# Reshaping a minibinder against a DUF1330 protein

An arginine juts from a helix of the target, offering both a charged tip and a long, greasy stem. The starting binder meets it with an aspartate, a leucine and an isoleucine. The target is a DUF1330 domain-containing protein from Pseudomonadota, and the binder has 63 residues, arranged as two helices joined by a loop.

Target sequence: MKGYWLILGSDVKDAVAQDQYAALWKPIASRFQAKVRVLDASVVLREAHTTRRVVVVEFPSVALARACYDDAAYQDAIQFALVASHRELLIIEGDLA

Starting binder: SLSFEEYERLLERVYERSLAGLDRDERAGSPFGMSPRRAAEIRREIEEIRRESRRELRRAFAQ

This is the structural model for those sequences.
């Protein structure tokens, strides 16, 4: 069993903020052994109201997925993401691959 | 959207907290699997990312 972030986001409205978030995410991802698992195919929208982007982040465990979100550095880095777009983030346990 | 100063303060705080978090992970070892070598590599990554982020931020607000 692994941990995952499922991120459902809008289009990016602030590219500067998004670029900063992406850069700051890299060492945080390294600390928590996170791997971005973005689906290669475009999102096929059916019952999506605002979702335009989907990001899946894989962690070795749900404990690490939760710890990463609660990390003080991430809680500040997320402010760039929240300026860049609207998103929902859910943490799940499973085996998606 | 944030002003340049707001972005810069947030960037500095993330840098500080990333280094503090890394130090804690190194001391704890588990569940992060943190070794002195891995911690040194991540520390260098944090420092490089900070320099890059500052340069990109300044460029973006100079336009």

Every structure and outcome here is computed rather than measured. Each round makes substitutions in the parent, the best design so far, and is judged against it.

## Round 1: L22A

Binder L22, in the first helix, rests against that arginine, target R31. The likely effect of L22A is that binding gets much weaker. Alanine hardly reaches R31, and hydrogen bonds to target S30 and Q33 disappear too, suggesting that leucine helps seat this whole region.

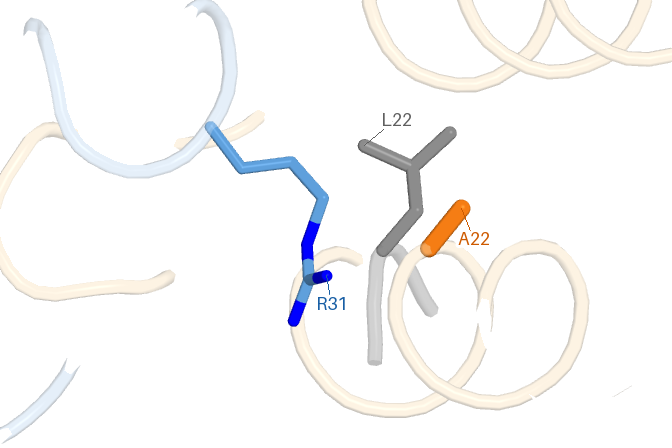
L22A beside target R31, with the old side chain gray, the new one orange and the target blue. In every panel, a dashed line is a polar contact in that particular model; the discussion ignores those that don't recur across predictions.

## Round 2: L22A and I49T

L22A now comes with a substitution at binder I49, which touches target A23 from the second helix. In the prediction, the pair hurts binding badly. Threonine still touches A23, but alanine again falls short of R31, and binder D25 loses its salt bridge to that arginine. L22A alone could explain the drop, so threonine's effect is unclear.

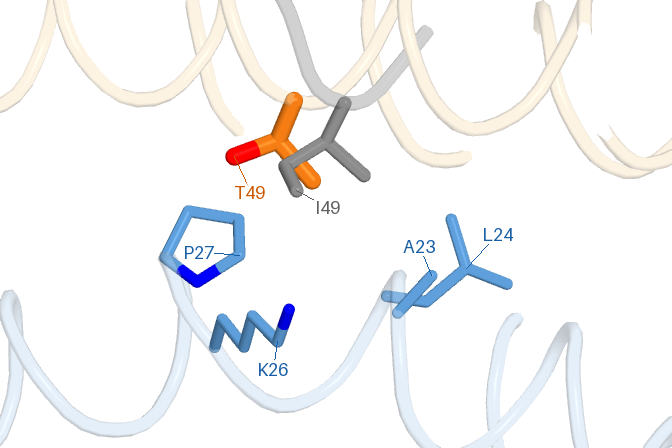
I49T with target A23, L24, K26 and P27.

## Round 3: L2M

Binder L2 sits in the N-terminal loop, against target V83. The short version for L2M: likely better binding. Methionine touches the same valine, so the contacts don't explain the gain, though its flexible chain may fit more comfortably. This design becomes the parent.

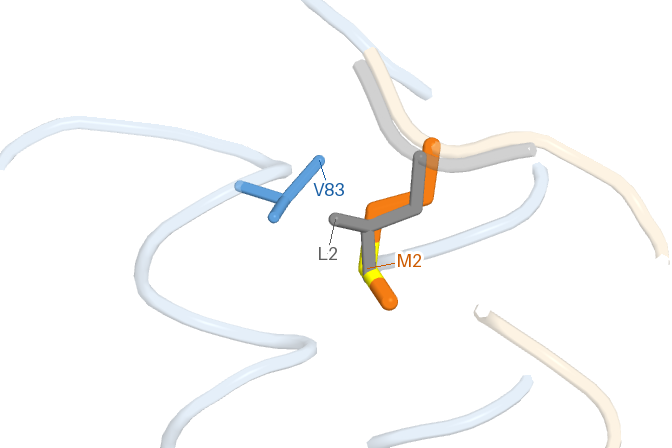
L2M beside target V83.

## Round 4: I42Q

Binder I42, in the second helix, lies against target S30 and R31. I42Q is expected to make binding much weaker. The variant cannot be placed reliably on the target. Plausibly, a polar amide is a poor replacement for hydrocarbon beside the arginine's stem.

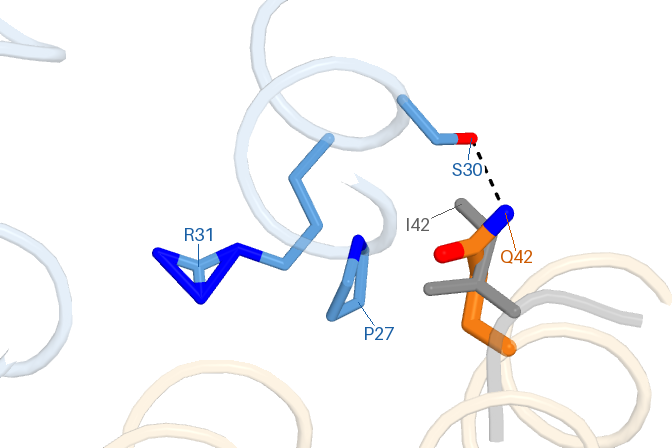
I42Q with target P27, S30 and R31.

## Round 5: Y15D and R17I

In the binder's first helix, Y15 touches target L24, while R17 lies along target A72 and A73 and forms a salt bridge with D76. Modelled together, these substitutions hurt binding severely. No dependable bound structure emerges. Removing the salt bridge or putting a charge beside a leucine could each be responsible.

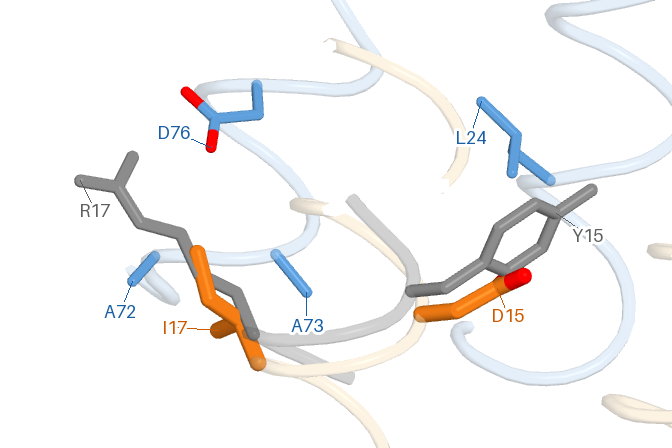
R17I and Y15D with target L24, A72, A73 and D76.

## Round 6: L10E

Binder L10, also in the first helix, nestles among target D76, Q79 and F80. The short version for L10E: likely no change. Glutamate keeps only the F80 contact, and binder M2 slips off target V83. Leucine's fuller packing seems dispensable, but with no gain, the parent stays.

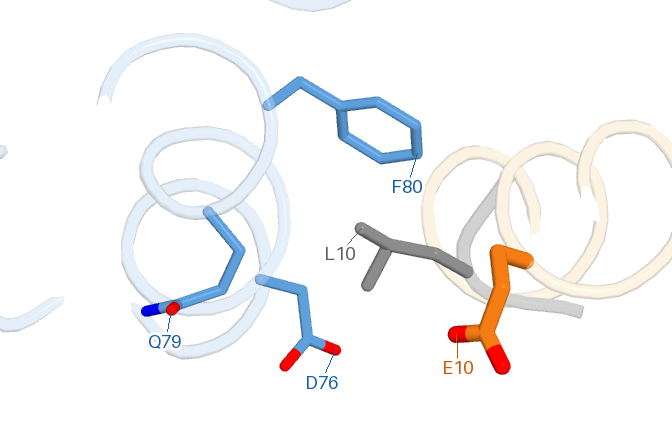
L10E with target D76, Q79 and F80.

## Round 7: Y7K

A turn earlier, binder Y7 hydrogen-bonds to target D14 and touches A17 and F80. With Y7K, binding likely gets neither stronger nor weaker. Lysine retains only F80, which binder M2 now also reaches. Neither the ring nor its hydrogen bond appears essential. The parent keeps Y7.

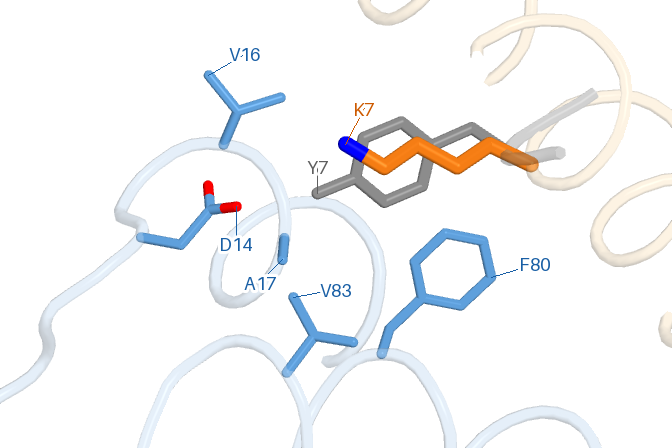
Y7K with target D14, V16, A17, F80 and V83.

## Round 8: L22Y and F61V

Binder L22 leans on target R31, while binder F61, at the end of the second helix, only grazes target V16. Together, the substitutions greatly hurt predicted binding. The variant's position on the target is uncertain. Tyrosine may be too bulky for leucine's place, although F61V cannot be ruled out.

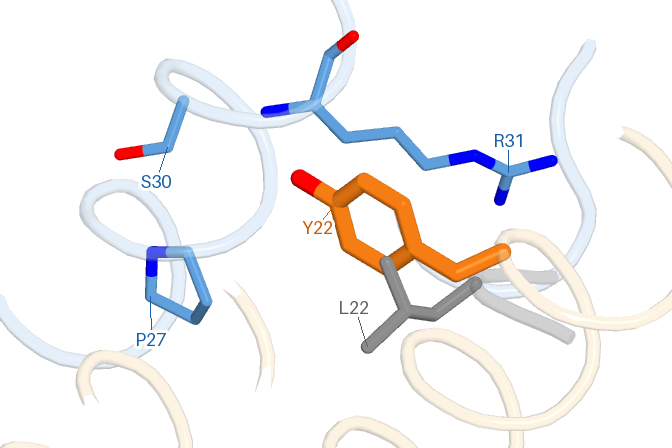
L22Y with target P27, S30 and R31.

## Round 9: R24M and E45K

Binder R24, in the first helix, pairs with target D71 but sits near the like charge of R31. Binder E45, in the second, touches target P27 and hydrogen-bonds to S30. The short version for this pair: likely much worse binding.

Methionine finds no stable partner, and lysine only brushes S30. The lost salt bridge may matter, as may a new positive charge near target K26 and R31.

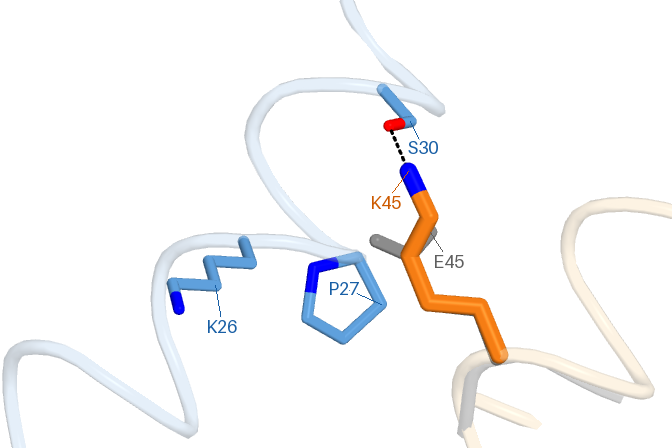
E45K with target K26, P27 and S30.

## Round 10: L22E and M34W

Both binder positions face target R31, with L22 pressed against it and M34 just reaching it from the loop. The likely effect is much weaker binding. There is no trustworthy model of the complex. Glutamate could in principle pair with arginine, but any such attraction seems outweighed by lost packing, tryptophan's bulk or both.

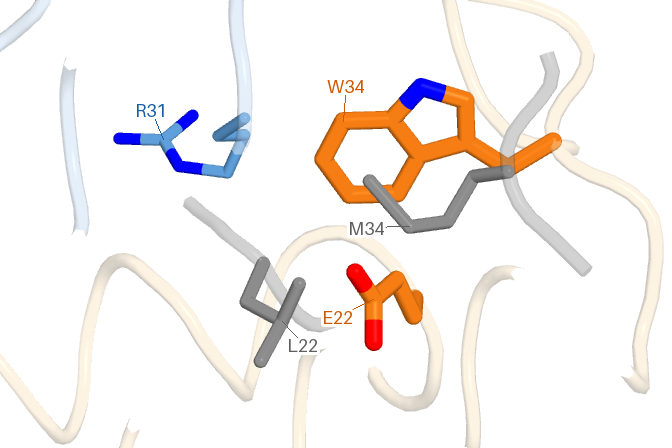
M34W and L22E beside target R31.

## Round 11: I49Y and E56H

In this parent, binder I49 touches target A23, K26 and P27, and binder E56, further along the helix, skims target Q20. The pair hurts computed binding. Tyrosine keeps the same neighbors, and histidine adds hydrogen bonds to target D19 and Q20, so the contacts don't explain the decline. A large ring at position 49 may crowd the target helix.

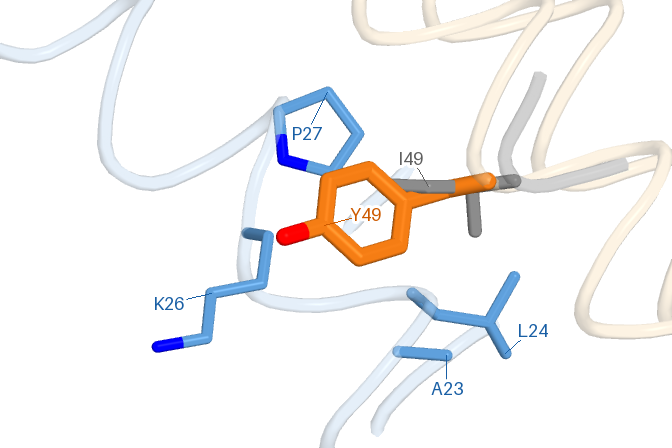
I49Y with target A23, L24, K26 and P27.

## Round 12: R17M and E45H

Binder R17 holds a salt bridge to target D76, and binder E45 a hydrogen bond to target S30. In short, binding is likely far worse with both replaced. The variant finds no convincing placement. Methionine cannot form the salt bridge, which echoes round 5, but neither round changes R17 alone.

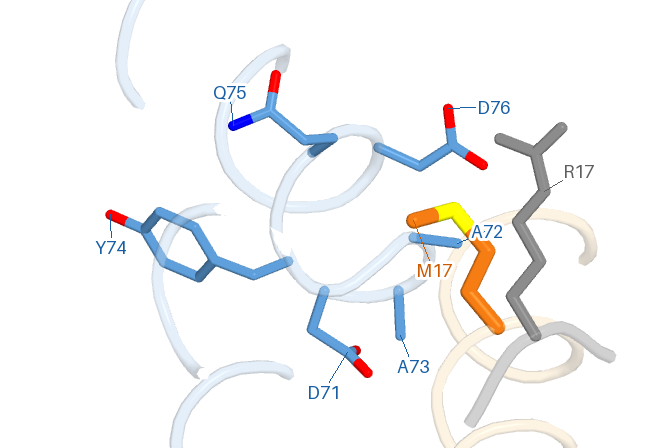
R17M, laid onto the parent's pose, with target residues D71 through D76.

## Round 13: Y7P

Proline replaces binder Y7, the neighbor of target D14, A17 and F80. The expected effect is much weaker binding. Proline scarcely meets F80, and binder M2 leaves target V83. Since lysine is tolerated here, the cause probably lies in the backbone: proline lacks an amide hydrogen and can distort a helix.

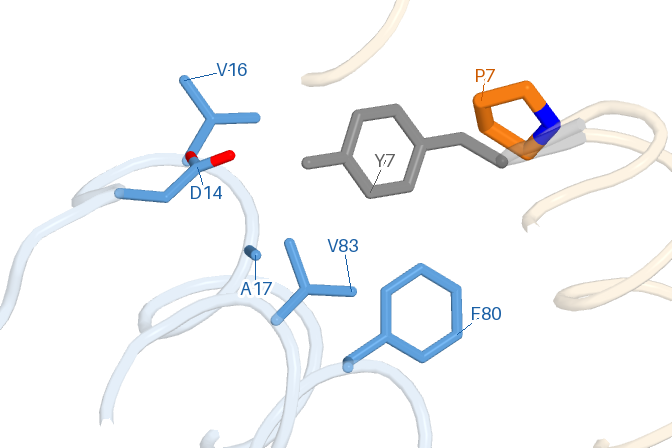
Y7P with target D14, V16, A17, F80 and V83.

## Round 14: L10Y

Tyrosine takes binder L10's place among target D76, Q79 and F80. When modelled, this hurts binding sharply. No reliable complex is available to inspect. Given that glutamate is accepted, the position seems more sensitive to a bulky, rigid ring than to polarity.

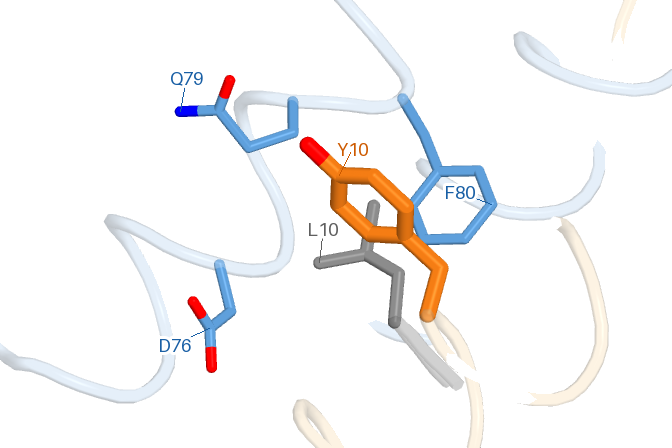
L10Y with target D76, Q79 and F80.

## Round 15: L11I and I49V

Binder L11 touches target Q20, L24 and F80 from the first helix, while binder I49 meets target A23, K26 and P27 from the second. The short version: likely much better binding.

Isoleucine keeps only F80, and valine trades K26 for L24, which binder Y15 also releases. Target L24 thus gains a partner on the second helix, perhaps letting the helices settle more snugly. Neither substitution is tested alone, so the credit belongs to the pair. Both join L2M in the new parent.

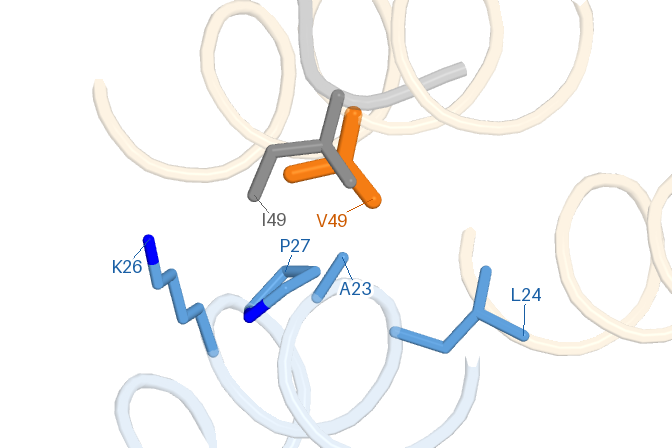
I49V with target A23, L24, K26 and P27.

## Round 16: Y7Q

In the new parent, binder Y7 touches only target F80. Y7Q likely leaves binding about as strong as before. Glutamine preserves that contact and binder M2 also reaches F80, much as with lysine, so a long, helix-friendly side chain seems sufficient. The parent is unchanged.

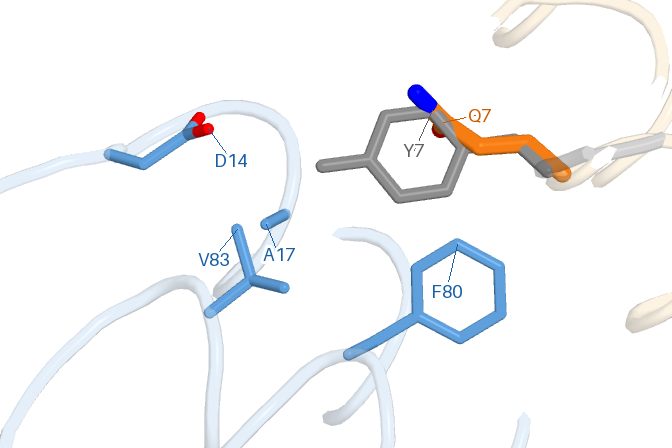
Y7Q with target D14, A17, F80 and V83.

## Round 17: L22A

Binder L22 still lies against target R31 when alanine is tried in this parent. The substitution again does great harm to predicted binding. Contact with R31 nearly vanishes, and binder F32 loses its backbone hydrogen bond to target Q33, as in round 1. Gains elsewhere apparently cannot make up for this leucine.

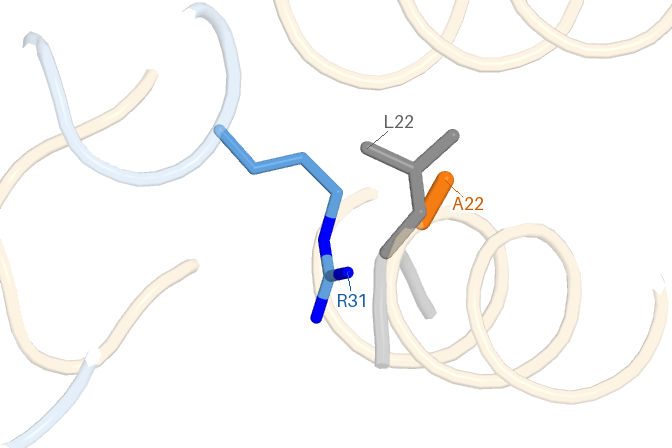
L22A beside target R31.

## Round 18: E45L

Binder E45 now rests on target K26 and P27 and hydrogen-bonds to S30. The short version for E45L: likely no change. Leucine touches only P27, so the charge and hydrogen bond look optional. The drops in rounds 9 and 12 therefore probably stem from the incoming residues or the accompanying substitutions. The parent keeps E45.

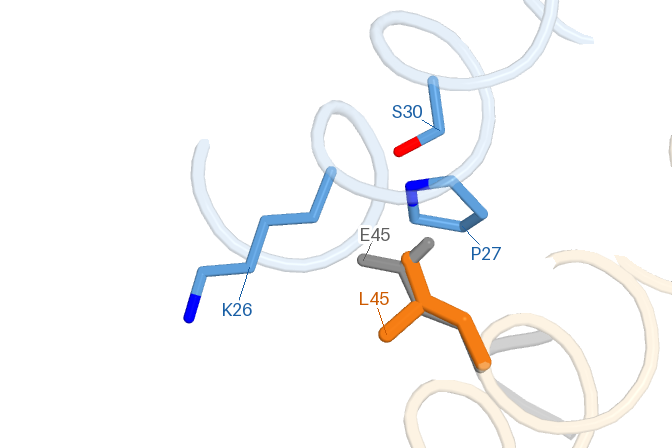
E45L with target K26, P27 and S30.

## The final design

The best design carries L2M, L11I and I49V. It is predicted to bind far better than the starting binder, with a confidently modelled interface.

Final binder: SMSFEEYERLIERVYERSLAGLDRDERAGSPFGMSPRRAAEIRREIEEVRRESRRELRRAFAQ

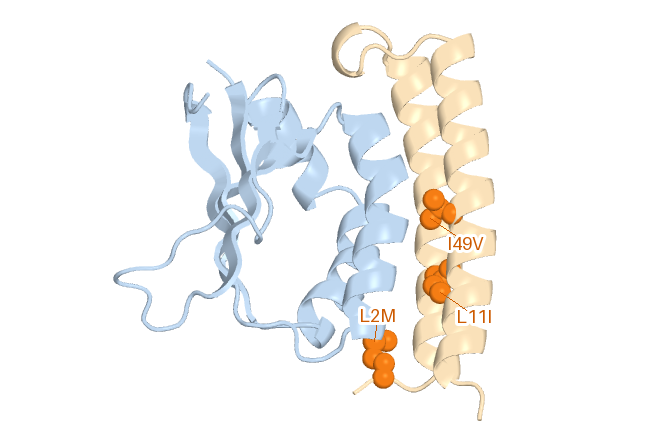
The final complex, with the target pale blue, the binder pale orange and side chains that differ from the start as orange spheres.

## What this target wants

Around target R31, the predictions favor medium-sized aliphatic side chains: leucine at binder position 22 and isoleucine at 42. Binder D25 supplies the opposite charge, though it is never varied. At target D76, the models place binder R13 and R17 in salt bridges, and paired substitutions tentatively support keeping R17.

Across target A23, L24, P27 and F80, the predictions favor binder I11 and V49 together, with methionine at position 2 against target V83. Binder positions 7, 10 and 45 allow some freedom, accepting lysine or glutamine, glutamate, and leucine respectively.

In the binder, the predictions argue against alanine at 22, glutamine at 42, proline at 7 and tyrosine at 10. Less certainly, because the evidence comes from pairs, they also disfavor tyrosine at 22 or 49, glutamate at 22 and lysine at 45.